# Nanobody substitutions against an AIG2-like protein

The target is a gamma-glutamylcyclotransferase AIG2-like domain-containing protein from an Acidobacteriota bacterium, possibly one domain of it.

Target sequence: MPCAHRHTRSPPRTYPGHRRPRNPRAQAWREPELGCDAVRKNRGTPVGRDKVGPRRERLFVYGTLRRGFALHPLLRKLAVRYVGRGKIQGHLYDLGRFPGAVPSSSPQNKITGEVYELSNPDKQLEELDRAEEYHREQPRNSLFVRRLSLVRLENGRRFKAWVYFLPRRPSKARPIHDGDYAKTHPRRF

The binder is a 125-residue nanobody, numbered sequentially along its chain.

Starting design: QVQLVESGGGSVQAGGSLRLSCAASGQISGLFAVGWFRQAPGKEREGVAALNLVFGDPYYADSVKGRFTVSLDNAKNTVYLQMNSLKPEDTALYYCAASLKFVRDFRKPSAYDYWGQGTQVTVSA

This is the structural model for those sequences.
Amino acid sequence: MPCAHRHTRSPPRTYPGHRRPRNPRAQAWREPELGCDAVRKNRGTPVGRDKVGPRRERLFVYGTLRRGFALHPLLRKLAVRYVGRGKIQGHLYDLGRFPGAVPSSSPQNKITGEVYELSNPDKQLEELDRAEEYHREQPRNSLFVRRLSLVRLENGRRFKAWVYFLPRRPSKARPIHDGDYAKTHPRRF
Amino acid sequence: QVQLVESGGGSVQAGGSLRLSCAASGQISGLFAVGWFRQAPGKEREGVAALNLVFGDPYYADSVKGRFTVSLDNAKNTVYLQMNSLKPEDTALYYCAASLKFVRDFRKPSAYDYWGQGTQVTVSA
């Protein structure tokens, strides 16, 4: 069933927040604020419905949100849909209890991860932002920031997805030179 | 388990300097922040300075900005608080604290999971 539109999204919703001492934390780059690019036009009805379904946004995860790691249950709770494995450009660092990525313009620096489709991006991203300690009004005082990056799937598809990046290079962290957190860290608890 | 041991306290005259040390040991690889607190008799414990261990950012209470400097010696796993231009109102028991969590407000004691025993600083007029 072909979809007539290519980019739609839904609003976020409030997330109950995490208080677990063991959960990883996130802080991100300074980026322009990004809203959900909603929507689509539909003739005869002011707002869309229907034969043009809402545009779905995507999330690329490279660390503890990946399958088999500590925060993956959050993605299951949010009911996101797995799309595939892929790569983005960036540098990956080991921060001890979780990794963090820094953007890179260099094509040699790639990060391996998983892509998920967001059915209700505004609500789902609000909960993810909270878990990743992304505070949009204070990006300098955030563990991660969220921005769009080009993802290349293993099947050759290319598109932009949301990624949680460190807001700046960490001062003492080990690089993960091959860019794949799962190759250096065991899955499952 | 993380252990924090402060040292370097003592008595000085107003205008003098002291350097406090906070030596960390144990499972320290997961620490996000180290903070310095002080408590004078009859007062609440207050946050003085902190160092974000992920990005290296220092934070200071307004009452100490420009006089105090926090720093890290990575090789010794030791955080320092250099205190210059000391005033009698800086007299307090100084504590080192460390957090396993991201710290948004360095002044809140509840953000910190581990505490040292404290070291006394006395500044005479």
């Amino acid at each position: 069933m072909p979809c007539a539109h290519r980019h739609t999204r839904s609003p976020p919703r409030t997330y109950p927040g995490h208080r677990r001492p063991r959960n990883p934390r996130a802080q991100a780059w300074r980026e322009p604020e990004l809203g959900c690019d909603a929507v689509r036009k539909n003739r005869g009805t002011p707002v869309g419905r229907d034969k043009v379904g809402p545009r779905r946004e995507r999330l690329f995860v490279y660390g503890t949100l990946r399958r088999g790691f500590a925060l993956h249950p959050l993605l299951r709770k949010l009911a996101v849909r797995y799309v595939g494995r892929g790569k983005i450009q960036g540098h990956l660092y080991d921060l001890g209890r979780f990794p963090g990525a820094v953007p890179s313009s260099s094509p040699q620096n790639k990060i391996t991860g998983e892509v998920y489709e967001l059915s209700n991006p505004d609500k789902q991203l609000e909960e993810l932002d909270r878990a990743e300690e992304y505070h949009r009004e204070q990006p300098r005082n955030s563990l991660f920031v969220r921005r769009l990056s080009l993802v290349r799937l293993e099947n050759g598809r290319r598109f932009k997805a949301w990624v949680y990046f460190l807001p700046r290079r960490p001062s003492k962290a080990r690089p993960i030179h091959d860019g794949d957190y799962a190759k250096t860290h065991p899955r499952r608890f | 388990q993380v252990q924090l041991v402060e040292s370097g306290g003592g008595s000085v005259q107003a205008g003098g300097s002291l350097r406090l040390s906070c030596a960390a040991s144990g499972q320290i690889s997961g620490l996000f922040a180290v903070g310095w607190f002080r408590q004078a008799p009859g007062k609440e414990r207050e946050g003085v300075a902190a160092l974000n261990l992920v990005f290296g950012d220092p934070y200071y209470a307004d009452s100490v900005k420009g006089r105090f400097t926090v720093s890290l010696d990575n090789a010794k796993n030791t955080v320092y608080l250099q205190m210059n231009s000391l005033k009698p109102e800086d007299t307090a028991l100084y504590y080192c604290a460390a957090s396993l969590k991201f710290v948004r407000d360095f002044r809140k004691p509840s953000a910190y999971d581990y505490w040292g025993q404290g070291t006394q600083v006395t500044v005479s007029a």

The site is made of loops. At the outset, the binder's three CDR loops meet hydrophobic target residues such as F98 and L143 and polar ones such as R97, R168 and S171. All structures are computed, and every statement about binding is a prediction from a modelled interface score, with nothing measured.

## The target's W29, F98 and L143

Round 1 makes Y59→F in CDR2 and F106→P in CDR3, and the modelled interaction gets stronger. Neither old residue has a steady contact, whereas both new ones lie against target W29, whose broad indole suits nonpolar rings. The pose shifts, and binder R104 gains a backbone hydrogen bond to target N141. The pair becomes the running best, with no way to divide the credit.

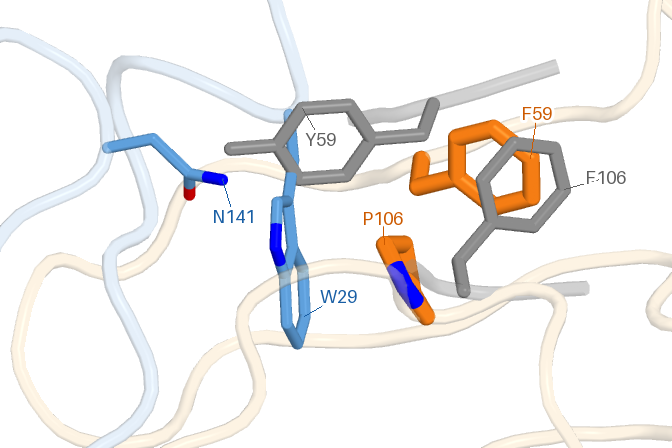
Y59→F and F106→P with target W29 and N141, showing old side chains in gray, new ones in orange and target residues in blue. Only one of the repeated predictions is pictured each time, with dashes for its possible hydrogen bonds; the text counts only contacts that most of the models share.

Round 2 tries F32→Q in CDR1 and N52→V in CDR2, and the predicted effect is strongly negative. F32 covers target F98 and L143, but polar glutamine keeps only F98, and valine gives up asparagine's contact with target W29. As the binder moves, its R104 loses hydrogen bonds to target Q138 and N141. Poorer coverage of hydrophobic surface is a plausible cause.

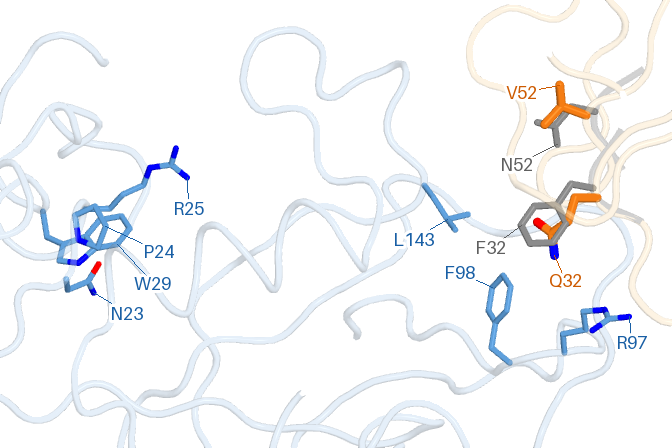
F32→Q and N52→V with target residues including W29, F98 and L143.

## The target's S171, R97 and W29

Round 3 combines V54→N in CDR2 with L100→Y in CDR3, and the design is much less likely to bind, by the model. In the running best, V54 hydrogen-bonds through its backbone to target S171, and L100 to target R97. The variant has no reliable placement. Added polarity or bulk may disturb these backbone contacts.

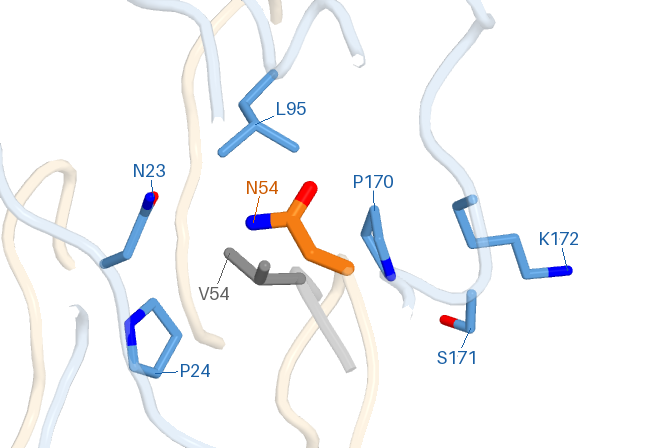
V54→N laid onto the earlier pose, with target residues including L95, P170 and S171.

Round 4 brings N52→S and L100→I, and the result is superior by the score. Serine still touches target W29, and isoleucine retains the backbone bond to target R97. The pose shifts, but the contacts do not explain the gain. Both substitutions enter the running best.

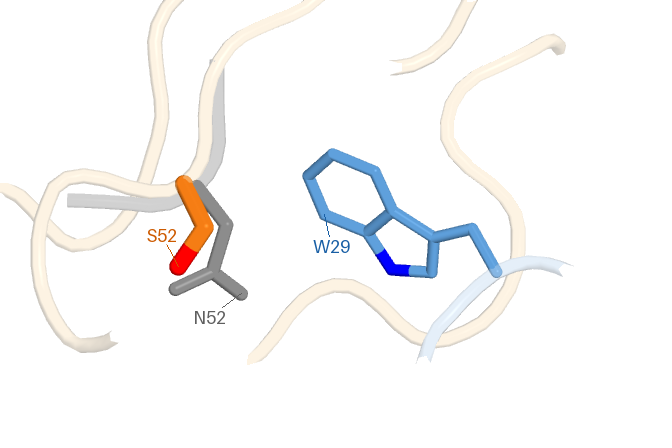
N52→S beside target W29, with the old binder laid onto the new pose.

With V54→T and I100→L in round 5, the modelled interaction gets much weaker. The backbone bonds to target S171 and R97 give way to an uncertain pose. Leucine has already served at 100 in well-placed designs, so suspicion leans toward threonine, which replaces one of valine's methyl groups with a hydroxyl. Position 54 may need a nonpolar side chain, though this pair cannot establish that.

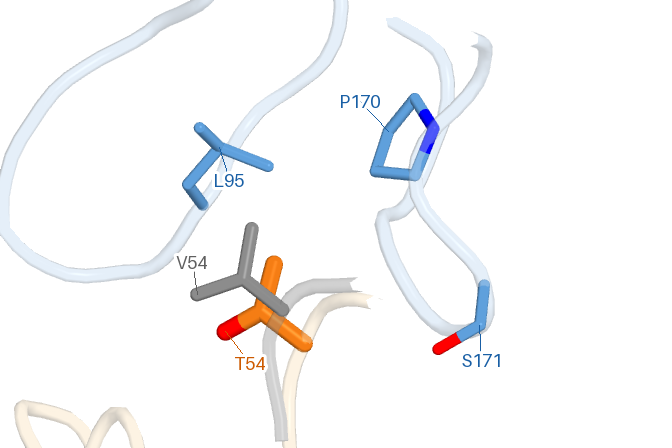
V54→T laid onto the earlier pose, with target L95, P170 and S171.

Round 6 pairs G30→W in CDR1 with S52→V, and the design is far inferior by the score. Glycine only grazes target R97, while tryptophan rests on both G96 and R97. However, valine again fails to hold target W29. In the altered pose, binder F32 leaves target F98, and binder R104 loses its bond to target N141. New contact at one edge seems not to repay the losses elsewhere.

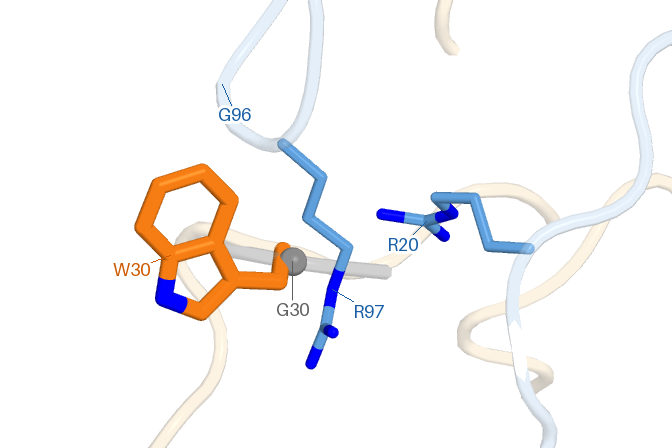
G30→W near target R20, G96 and R97, with the old binder laid onto the new pose.

## CDR2, CDR3 and the surfaces around target L143 and W29

Round 7 tests F55→N and F59→L, both in CDR2, and binding becomes far less likely, by the model. F55 spreads across target L143, L166, P167 and R168, while F59 lies on target W29. With both rings gone, the model cannot settle on a pose. Small, polar asparagine seems a poor match for the largely hydrophobic patch, and leucine lacks a flat face for the indole.

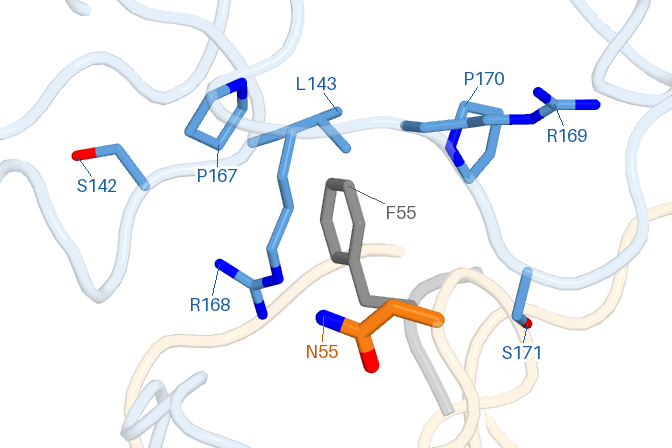
F55→N laid onto the earlier pose, with target residues including L143, P167 and R168.

For L51→T in CDR2 and V103→L in CDR3, the predicted effect in round 8 is sharply negative. L51 only brushes target W29, but V103 both presses against it and makes a backbone hydrogen bond to it. No dependable pose remains. A longer side chain at 103 could crowd this close approach, or threonine could alter how CDR2 is supported.

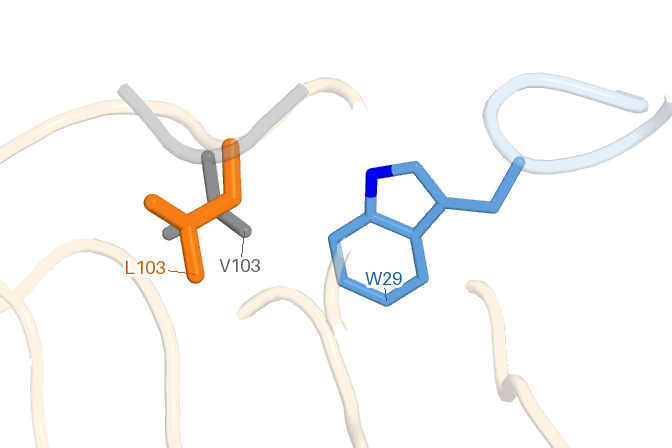
V103→L laid onto the earlier pose, beside target W29.

Round 9 introduces D57→G and F59→W in CDR2, and the modelled interaction weakens greatly. Aspartate forms a salt bridge with target R168, whereas glycine merely skims target W29 and R30. Tryptophan keeps the contact with W29, and the shifted pose gives binder R104 a hydrogen bond to target H135. Losing the charge pair is the most visible cost, although the larger ring may contribute.

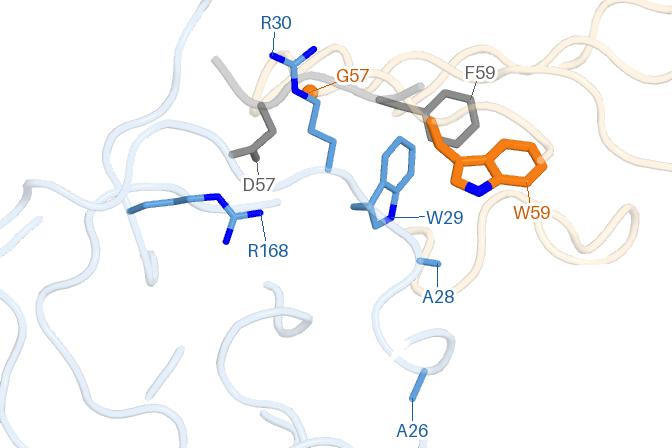
D57→G and F59→W with target residues including W29, R30 and R168.

In round 10, L53→N and F55→Y leave the design far inferior by the score. L53 sits at the fringe of target S171 and K172, and F55 occupies the patch around target L143. The variant cannot be placed with confidence. Tyrosine preserves the ring, so its hydroxyl may be unwelcome there, but the polar replacement at 53 could equally be responsible.

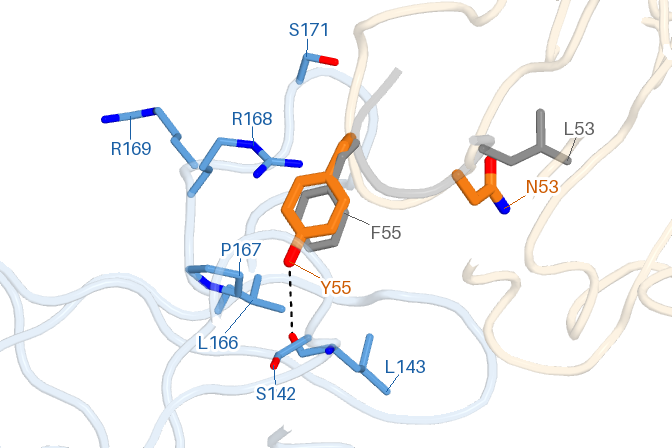
L53→N and F55→Y with target residues including L143, R168 and S171.

## CDR2 between the target's R30 and S171

Round 11 makes F32→M and P58→Y, and the design is more likely to bind, by the model. Flexible, nonpolar methionine keeps both target F98 and L143. In CDR2, P58 hardly reaches target W29, whereas Y58 lies along target R30 and forms a backbone-to-backbone hydrogen bond with it. Replacing proline frees a backbone NH, which may allow this pairing.

The pose adjusts: binder L53 gains a backbone bond to target S171, and binder D57 settles against target W29 and R30. Binder L72 leaves target K172, and binder I100 loses its bond to target R97. The new contacts point toward position 58, but the substitutions are not tested apart, and both join the running best.

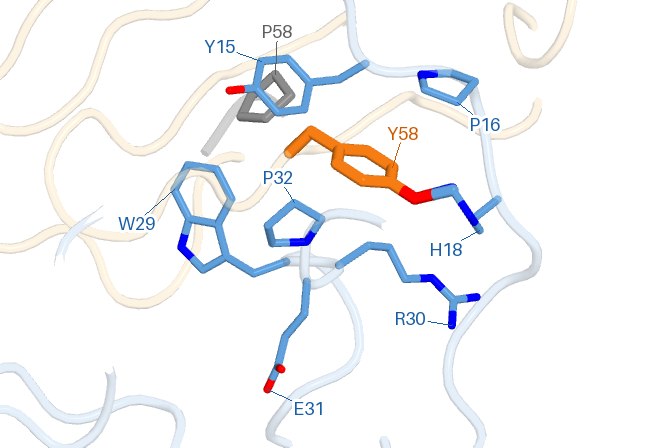
P58→Y with target residues including W29, R30, E31 and P32.

Round 12 applies G56→L and D57→V, with a large negative predicted effect. G56 makes a backbone bond to target S171, and D57 touches target W29, R30 and E31 while pairing with R168. The variant's pose is unresolved. Leucine may not tolerate a backbone shape open to glycine, and valine, like glycine at 57 earlier, cannot supply the negative charge.

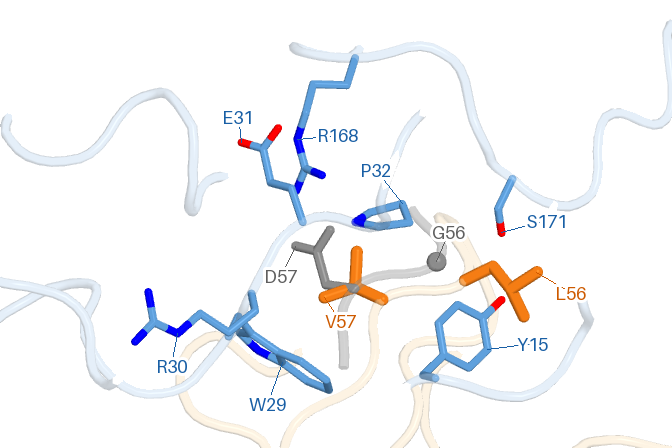
G56→L and D57→V laid onto the earlier pose, with target residues including W29, R30, R168 and S171.

After F55→A and Y58→Q in round 13, the modelled interaction is much weaker. The two rings cover target L143, P167, R168 and R30 in the running best, and without them no trustworthy pose emerges. Alanine is probably too small for the patch under 55. Glutamine could in principle keep the backbone bond at 58, but offers the arginine less surface.

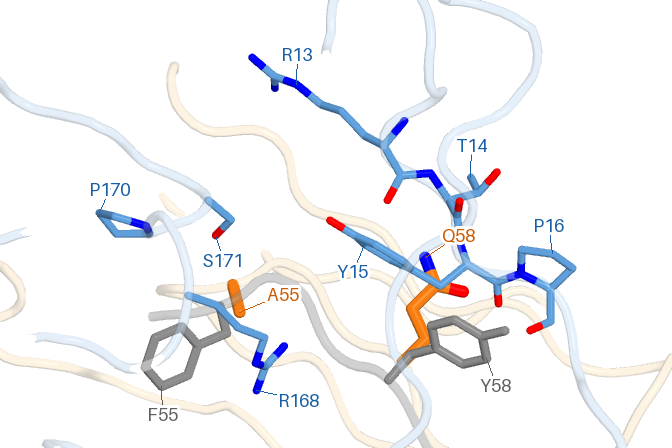
F55→A and Y58→Q laid onto the earlier pose, with target residues including R168, P170 and S171.

Round 14 tries S52→M and L53→F, which prove inferior by the score. Methionine loses serine's contact with target W29, and phenylalanine trades the backbone bond to target S171 for a glancing touch. In the shifted pose, binder V54 gains target L143 and binder I100 regains its bond to target R97. However, binder A50 and D57 leave W29, and V54 loses a bond to S171. The added bulk may push CDR2 out of register.

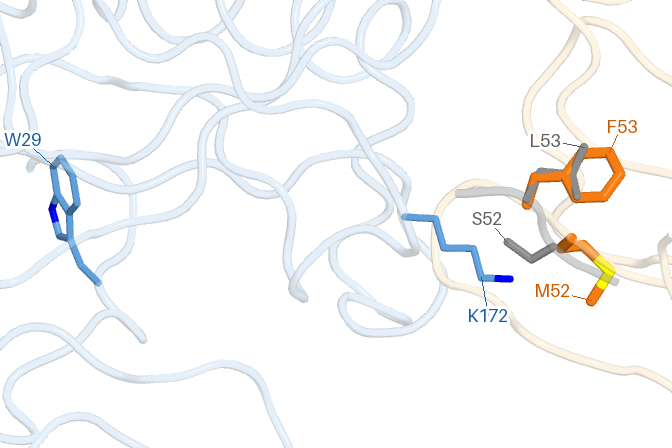
S52→M and L53→F with target W29 and K172.

## CDR3 between the target's A28 and N141

Round 15 makes R104→P and P106→F, and the design is much less likely to bind, by the model. R104 rests on target H135, hydrogen-bonds to Q138 and makes a backbone bond to N141, while P106 fits against target A28 and W29. The variant finds no convincing pose. Proline at 104 has neither arginine's reach nor a backbone NH, and phenylalanine at 106 restores a residue that had no steady contact at the start.

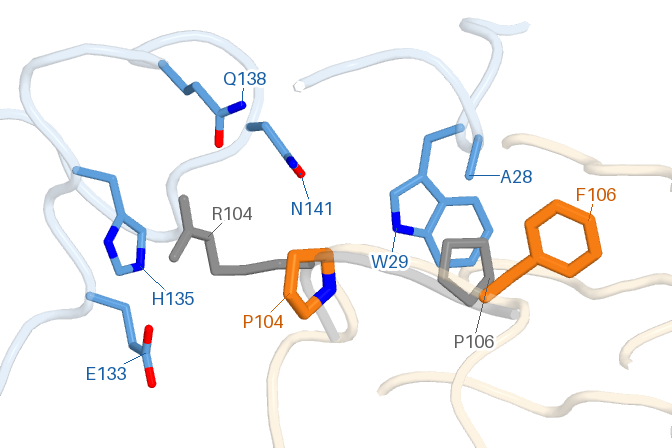
R104→P and P106→F laid onto the earlier pose, with target residues including W29, H135, Q138 and N141.

## The complex and the target's preferences

The best design overall comes from round 11 and carries F32→M, N52→S, P58→Y, Y59→F, L100→I and F106→P. It is far superior to the start by the score, and its predicted interface is confident.

Final design: QVQLVESGGGSVQAGGSLRLSCAASGQISGLMAVGWFRQAPGKEREGVAALSLVFGDYFYADSVKGRFTVSLDNAKNTVYLQMNSLKPEDTALYYCAASIKFVRDPRKPSAYDYWGQGTQVTVSA

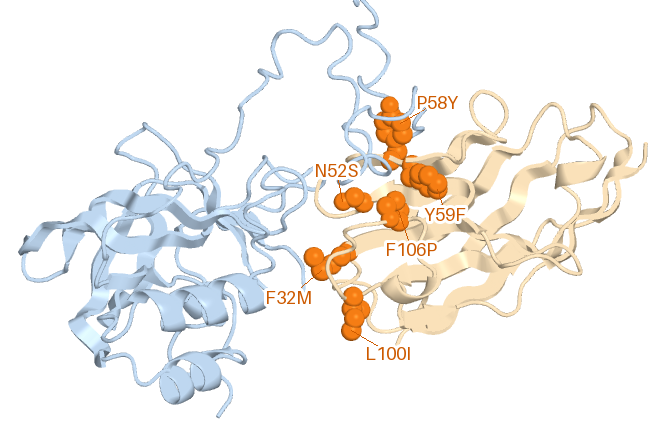
The whole final complex, with the target in pale blue, the binder in pale orange and side chains that differ from the start as orange spheres.

Because substitutions come in pairs, preferences at single positions remain inferences. The predictions favor surrounding target W29 with binder A50, a small polar residue at 52, phenylalanine at 59, valine at 103 and proline at 106. They also favor hydrophobic cover for target L143 from binder M32, F55 and the unvaried F102, with M32 reaching target F98 as well.

On the polar side, the favored binder keeps L53, V54 and G56 for backbone bonds to target S171, and an acidic residue at 57 for target R168. It places tyrosine at 58 along target R30, isoleucine at 100 against target R97, and arginine at 104 toward target H135, Q138 and N141.

The predictions argue against valine or methionine at binder position 52, polar replacements at 32 and 53 to 55, extra bulk at 30, 53 or 56, and removing the ring at 55 or the charge at 57.